# An antibody Fv modelled against a Streptosporangium carneum thioesterase

The starting design was an antibody Fv directed at a thioesterase from Streptosporangium carneum.

Starting design: VH: EVKLQESGPGLVAPSQSLSITCTVSGFSLTSYGVNWVRQPPGKGLEWLGMIFWNGKTYYNSALKSRLSISKDNSKSQVFLKMNSLQTDDTARYYCARALGKGYEDETSYWGQGTSVTVSS VL: DIELTQSPASLAVSLGQRATISCRASKSLGELEGRLMFWYQQKPGQPPKLLIYLIKNRASGVPDRFWGSGSGTDFTLNIHPVEEEDAATYYCQHPYNLRATFGAGTKLEIK

Target: MSDTRRHVFLRAVRFADVDSQGHVNNVRFFDYLEDARLEMFHLDLHREGETPFSGLVVARHEIDYRRPLTFRADPVRVESWVTEIKPVKFTLGYEIRDDETTFVRARSVLVAYNVERATPRRLEQHELDYLGRFLIAA

The two are predicted to dock like this:
Amino acid sequence: MSDTRRHVFLRAVRFADVDSQGHVNNVRFFDYLEDARLEMFHLDLHREGETPFSGLVVARHEIDYRRPLTFRADPVRVESWVTEIKPVKFTLGYEIRDDETTFVRARSVLVAYNVERATPRRLEQHELDYLGRFLIAA
Amino acid sequence: EVKLQESGPGLVAPSQSLSITCTVSGFSLTSYGVNWVRQPPGKGLEWLGMIFWNGKTYYNSALKSRLSISKDNSKSQVFLKMNSLQTDDTARYYCARALGKGYEDETSYWGQGTSVTVSS
Amino acid sequence: DIELTQSPASLAVSLGQRATISCRASKSLGELEGRLMFWYQQKPGQPPKLLIYLIKNRASGVPDRFWGSGSGTDFTLNIHPVEEEDAATYYCQHPYNLRATFGAGTKLEIK
């Protein structure tokens, strides 16, 4: 069954991500999640000629390290979805995986800010519509 | 092999309109957007605007009232039109393919540019 | 809109030494969207060429002596060691709100 409500980002495993044990360093997985958010909320929207999000700030991360990820030529998938939408924030779920293995499961709470005022702002309708495309209720 | 090539009039009188055609090959205009950038002699790069794969357009706010960008997907051509030219519109005009998805796009593609002189 | 201020406007550097070129945004960029910083190299008579994307990643074929860094409002391009072929003008660029803003450029000359 296709899950078209998940955003899929293909991320290379870089040599610099890997520690002396041959595994991606646990701290580096936050970079994978951030790269996925950059793709989902800025680059994909930019390519579509749609207004990108601005001022998204992570308020909370939760991450489970399920299996070691080793260096490999093939990229991994960072799959992202929305579990909850509030007026000024929303929650993302993530998996870093391939067809066989889930390496990481995570979630993040993201708050929308007005960058110049440095204050929380309401999500705009076009942002709510975009988030709704990926909404998978927990 | 991705290529872009600009074709324009060379010399234009003040107050007239400029039309430049960007002909592309090696990619589809239904998959990529195109930027327009100009460079006055001895000066820096100035972004003019872009047209996205879906036909949406965005323009430099200082020039918006004088600019129009359009395309013909079947002819692989993108068009820049600028009205009410003045001598300070003299520049080399470039078209460039928009950068690709994520970090996978390791190369940008620009045309060689076409020189436009606005002079009576 | 956003402005990018490059410094210095021109720079003369001896072969083998380091060149450092700065790009400063007129507004604080959001933490995530601030990652969208690009560097271009333009040699005389040629179109610009992408050098660095997303602050620090080298485009295809770009040698290791080029590297970028930065965050917030302040970004840098470094070249070390400088070689003769590096004589060019360098531009930073950020696609703010569906627009592409370029810095004014920094001309690098070899002493």
């Amino acid at each position: 069954m296709s899950d078209t409500r998940r955003h899929v980002f293909l991320r290379a495993v870089r040599f610099a991500d890997v520690d002396s044990q041959g595994h991606v360093n646990n701290v580096r997985f936050f970079d994978y999640l951030e790269d996925a958010r950059l793709e989902m909320f800025h680059l994909d929207l930019h390519r579509e000629g749609e207004t990108p999000f601005s001022g998204l700030v992570v308020a909370r991360h939760e991450i489970d390290y399920r299996r070691p990820l080793t260096f490999r030529a093939d990229p991994v998938r960072v799959e992202s979805w929305v579990t909850e939408i509030k007026p000024v924030k929303f929650t993302l779920g993530y998996e870093i995986r391939d067809d066989e293995t889930t390496f990481v499961r995570a979630r993040s709470v993201l708050v929308a800010y007005n960058v110049e005022r440095a204050t929380p702002r309401r999500l705009e309708q076009h942002e709510l519509d975009y988030l709704g495309r990926f909404l998978i209720a927990a | 092999e991705v290529k872009l090539q600009e074709s324009g009039p060379g010399l234009v009188a003040p107050s007239q309109s400029l039309s430049i055609t960007c002909t592309v090959s090696g990619f589809s205009l239904t998959s990529y957007g195109v930027n327009w950038v100009r460079q006055p002699p001895g000066k820096g790069l100035e972004w003019l605007g872009m047209i996205f794969w879906n036909g949406k357009t965005y323009y430099n706010s200082a020039l918006k009232s004088r600019l129009s960008i359009s395309k013909d997907n079947s002819k692989s051509q993108v068009f820049l039109k600028m009205n009410s030219l003045q001598t300070d519109d003299t520049a080399r005009y470039y078209c460039a393919r928009a950068l690709g998805k994520g970090y996978e796009d390791e190369t940008s593609y620009w045309g060689q540019g076409t020189s436009v002189t606005v002079s009576s | 809109d956003i402005e990018l201020t490059q410094s210095p406007a021109s720079l003369a550097v001896s072969l083998g030494q380091r060149a450092t070129i700065s790009c400063r945004a007129s507004k604080s960029l959001g933490e995530l969207e601030g990652r969208l910083m690009f560097w271009y190299q333009q040699k005389p008579g040629q179109p610009p060429k992408l050098l660095i994307y997303l602050i620090k990643n080298r485009a295809s074929g770009v040698p290791d002596r080029f590297w970028g860094s930065g965050s917030g409002t302040d970004f840098t391009l470094n070249i070390h060691p400088v070689e003769e072929e590096d004589a060019a003008t360098y531009y930073c660029q950020h696609p703010y709100n569906l627009r592409a803003t370029f810095g004014a450029g920094t001309k690098l000359e070899i002493k």

All structures were computed, and every binding outcome came from a prediction of the interface, not a measurement. Numbering is sequential along each chain. Binder residues are marked HC (heavy chain) or LC (light chain), and unmarked residues are the target's.

The Fv sat across a helical stretch of the target and the loop after it. LC loop 1 covered L38, H42 and L43 and formed salt bridges with E34 and D35. HC loops 2 and 3 and LC loop 3 gathered around H46 to P52.

## The helical face

The first variant changed G to E at HC position 100, whose backbone hydrogen-bonded to R47, and L to I at LC position 36, which lay against L38 and L43. The predicted effect was negative, so the starting design remained the running best. LC I36 kept both contacts and added H42, but HC E100 only grazed R47. The lost hydrogen bond may have contributed.

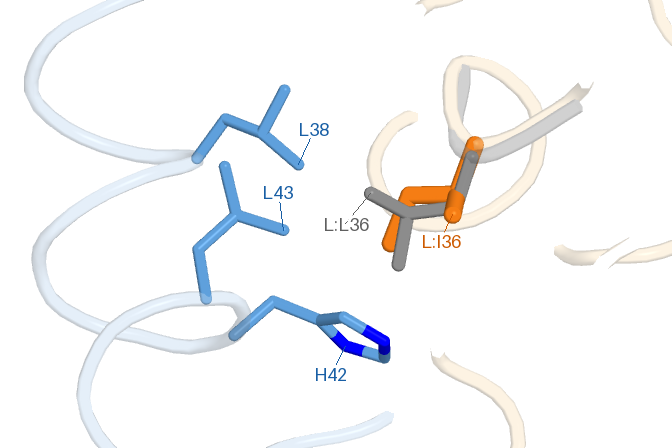
L to I at LC position 36, with the old side chain gray, the new one orange, and target L38, H42 and L43 blue. Only one of the repeated predictions is pictured each time, with dashes for its possible hydrogen bonds; only those that persist from model to model count as bonds in the text.

Next, K to G at HC position 101, which rested on R47, was paired with P to S at LC position 95, which rested on H46. This pair also had a negative predicted effect. HC G101 scarcely reached R47 and LC S95 made no lasting contact, suggesting that new contacts elsewhere did not replace the lost packing.

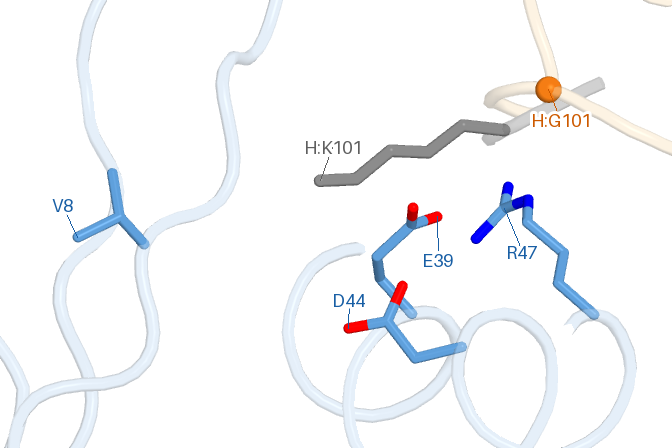
K to G at HC position 101, with target V8, E39, D44 and R47.

Another variant changed G to A at HC position 102, whose backbone bonded to E39, and I to L at LC position 55, which had no stable target contact. The predicted effect was positive, and it became the running best. Neither new residue held the target, and LC K27 lost its salt bridge to E116. However, HC Y103 and LC L54 now met L43, so the benefit may have come indirectly, from better burial of that leucine.

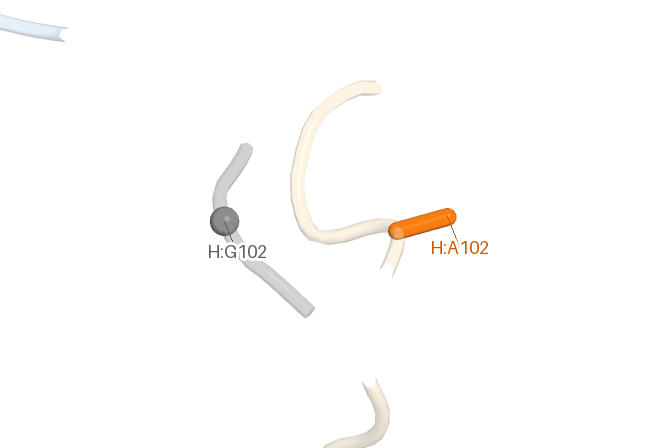
G to A at HC position 102, with the old binder laid onto the new pose and no target residue near enough to draw.

On this background, L to D at LC position 32 accompanied L to M at LC position 36. Both leucines had touched L38 and H42, and the latter also L43. The predicted effect was strongly negative. LC D32 formed a salt bridge with R37 but sat near the like-charged E34, while LC M36 lost L38. A carboxylate probably suited this partly nonpolar patch poorly, although the two mutations were not separated.

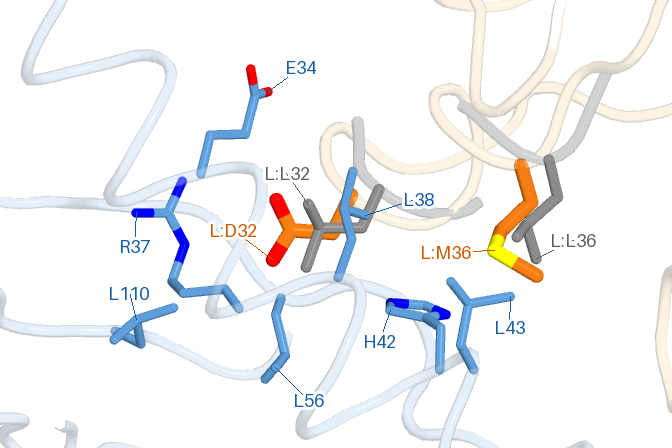
L to D at LC position 32 and L to M at LC position 36, with target residues including E34, R37, L38, H42 and L43.

## The helix end and adjoining loop

Y to L at HC position 103 was tried with L to P at LC position 98. The tyrosine had contacted L43 and R47, and the leucine H46, G49, E50 and P52. Together they gave a negative predicted effect. HC L103 still reached L43 and added F9, whereas LC P98 had no steady partner. Proline probably lacked the reach to cover the loop.

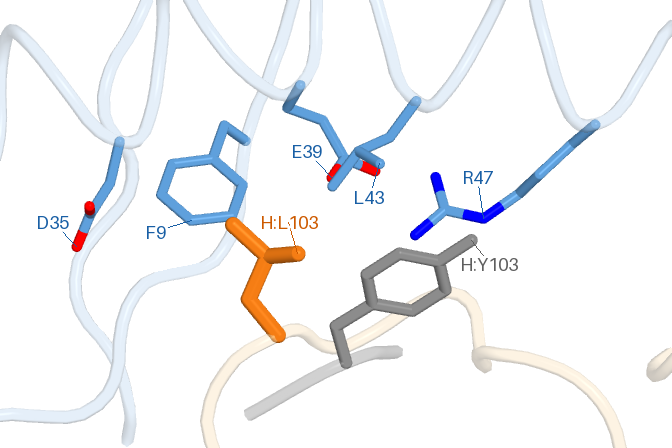
Y to L at HC position 103, with target F9, D35, E39, L43 and R47.

The next mutations were F to N at HC position 52, which leaned on R47 and G49, and K to E at HC position 101, which leaned on R47. Their predicted effect was negative. HC N52 merely brushed H46 to G49, HC E101 disengaged, and HC W53 and HC Y58 each lost a hydrogen bond. Reduced packing around the helix end was a plausible cause.

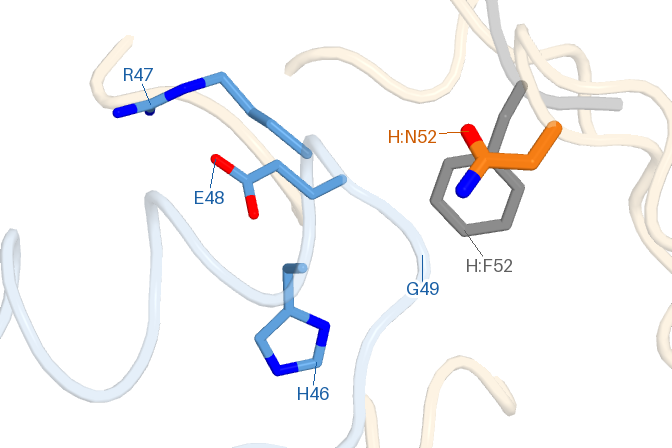
F to N at HC position 52, with target H46, R47, E48 and G49.

L to P at HC position 99, which grazed R47, was combined with L to P at LC position 32, which covered L38 and H42. Here the predicted effect was large and negative. The pose shifted, LC P32 met H42 and F53, and HC P99 skimmed H46. Hydrogen bonds from HC G100 to R47 and HC W53 to E48 disappeared. Either proline could have distorted its loop by restricting the backbone.

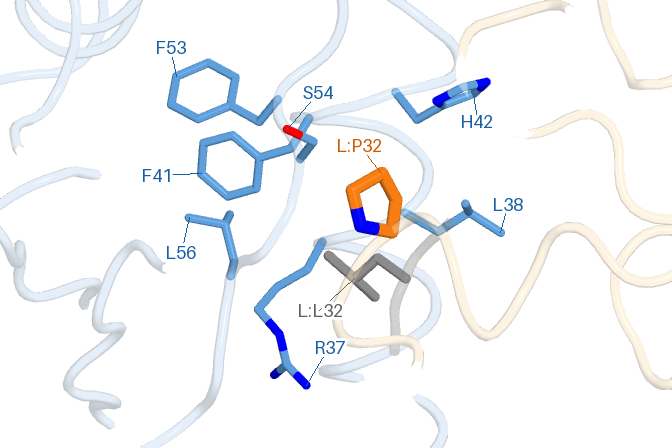
L to P at LC position 32, with target residues including L38, H42 and F53.

A further variant introduced W to K at HC position 53 and Y to K at HC position 58. The tryptophan had hydrogen-bonded to E48 and the R47 backbone, and the tyrosine to the G49 backbone. With a positive predicted effect, both mutations entered the running best. HC K53 lay along R47 and E48 and formed a salt bridge with the latter, while HC K58 made no lasting contact. Charge pairing was a likely contributor, though HC A102 and HC Y103 also gained packing against F9.

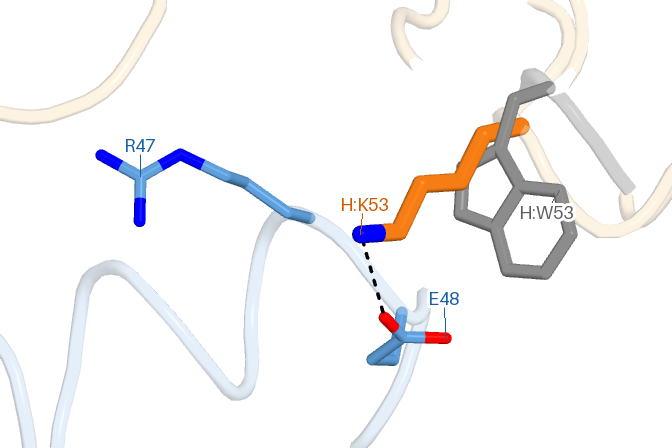
W to K at HC position 53, with target R47 and E48.

## The third loops and the target strand

G to R at HC position 100, the backbone partner of R47, came with L to W at LC position 98, which spanned H46, G49, E50 and P52. The predicted effect proved negative. HC R100 preserved the backbone bond, but LC W98 retained none of the leucine's contacts. The indole may have been too bulky for that site.

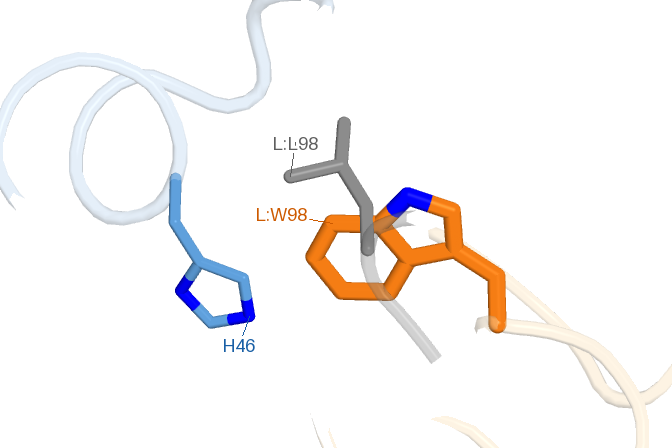
L to W at LC position 98 beside target H46, with the old binder laid onto the new pose.

The following variant changed Y to D at HC position 103 and G to Y at LC position 30. By then the tyrosine lay against F9, R11, A12, R14 and D35, hydrogen-bonding to R11 and D35, while the glycine just reached V115. A negative predicted effect followed. LC Y30 settled against V115, but HC D103 only brushed F9 and L10. The short aspartate apparently could not replace the broad aromatic contact, even near two arginines.

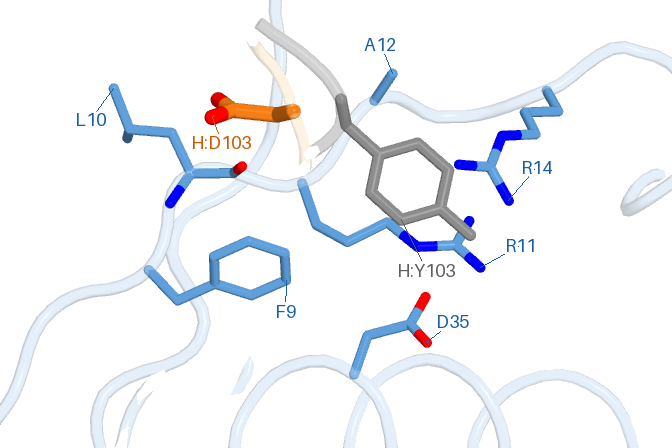
Y to D at HC position 103, with target F9, L10, R11, A12, R14 and D35.

K to R at HC position 101 was then paired with L to G at LC position 98. The lysine had touched E39 and R47 and formed a salt bridge with D44, and the leucine still covered H46 and the adjoining loop. The predicted effect was again negative. HC R101 kept D44 and R47 and bonded to the V8 backbone, while LC G98 offered only a backbone bond to H46. Losing the leucine's packing may have mattered, as may the withdrawal of HC Y103 from R11 and R14.

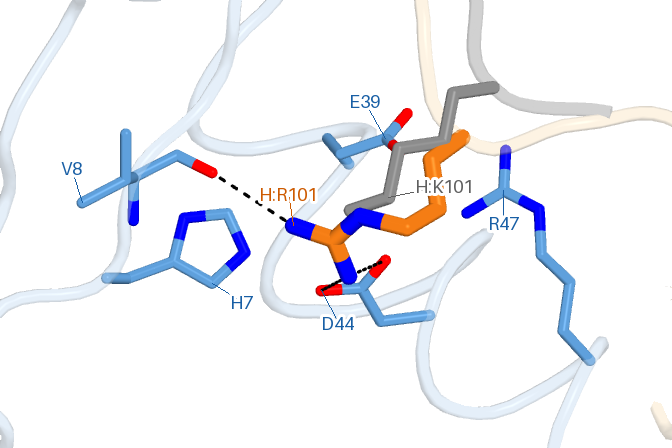
K to R at HC position 101, with target H7, V8, E39, D44 and R47.

L to F at HC position 99, lightly touching R47, was joined by P to I at LC position 95, which rested on H46. The predicted effect was positive, making this variant the running best. HC F99 only skimmed L43 and R47, as LC I95 did H46, so their own contacts did not explain the gain. It may have arisen elsewhere: HC M50 met H46, LC L32 regained L38, and LC K56 formed a salt bridge with D31.

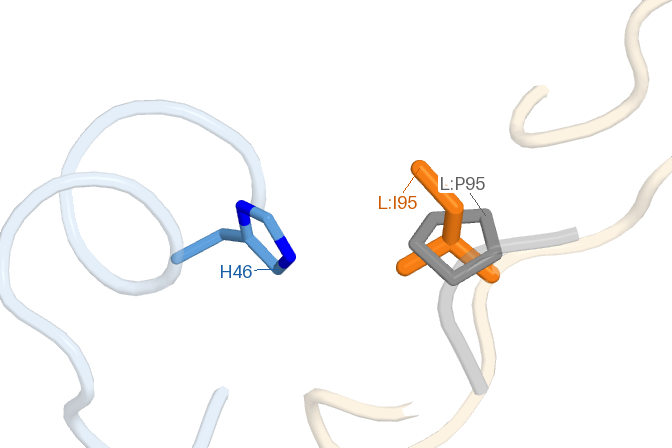
P to I at LC position 95, with target H46.

## Light-chain contacts at H42 and R14

E to L at LC position 33 was tested with N to W at LC position 57. The glutamate had contacted H42 and S54 and bonded to the G55 backbone, and the asparagine had grazed R14. This combination had a negative predicted effect. LC W57 lay against R14, but LC L33 kept only H42, and HC Y103 lost its F9 packing and its bond to R11. Leucine's inability to make a side-chain hydrogen bond offered a partial explanation.

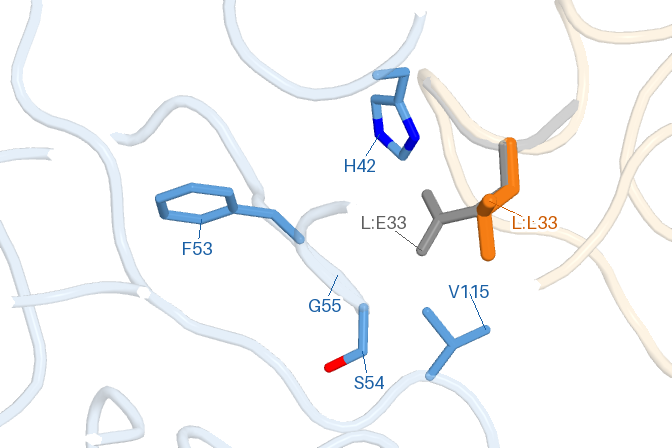
E to L at LC position 33, with target H42, F53, S54, G55 and V115.

Y to E at LC position 53, a framework residue hydrogen-bonded to R14, accompanied N to L at LC position 57, which just reached that arginine. The predicted effect was roughly neutral, and the running best was retained. LC E53 made no stable contact, LC L57 still grazed R14, and LC K56 lost D31. New packing of HC F99 against L43 and H46, with a restored salt bridge from HC K101 to D44, may have compensated.

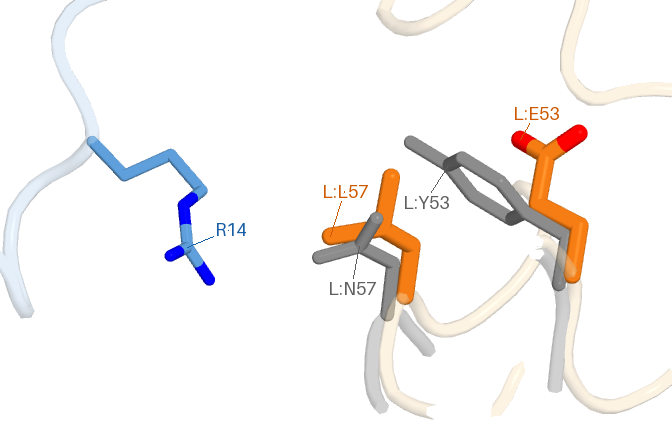
Y to E at LC position 53 and N to L at LC position 57, with target R14.

## The whole interface

The overall best design carried HC K53, HC K58, HC F99, HC A102, LC L55 and LC I95. Relative to the start, the predicted effect was strongly positive, and the interface was modelled with confidence.

Final design: VH: EVKLQESGPGLVAPSQSLSITCTVSGFSLTSYGVNWVRQPPGKGLEWLGMIFKNGKTKYNSALKSRLSISKDNSKSQVFLKMNSLQTDDTARYYCARAFGKAYEDETSYWGQGTSVTVSS VL: DIELTQSPASLAVSLGQRATISCRASKSLGELEGRLMFWYQQKPGQPPKLLIYLLKNRASGVPDRFWGSGSGTDFTLNIHPVEEEDAATYYCQHIYNLRATFGAGTKLEIK

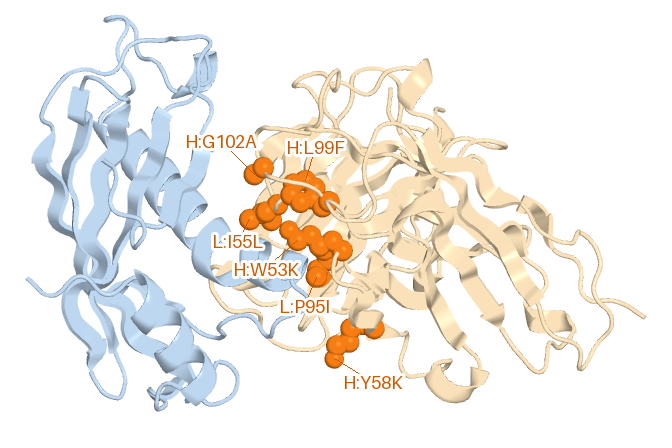
The final complex, with the target pale blue, the binder pale orange, and side chains that differ from the start as orange spheres.

The predictions favored nonpolar cover for L38, H42 and L43, supplied by leucines at LC positions 32, 36 and 54, and another leucine at LC position 98 against H46 and the following loop. They also favored aromatic rings at HC position 52, beside H46 and G49, and HC position 103, where tyrosine reached from F9 to D35. The preferred polar contacts were HC K53 with E48, HC K101 with E39 or D44, the HC G100 backbone with R47, and LC E33 with the G55 backbone.

Because mutations came in pairs, these individual preferences remained inferences. With that caveat, the predictions argued against aspartate or proline at LC position 32, proline, glycine or tryptophan at LC position 98, and smaller nonaromatic side chains at HC positions 52 and 103.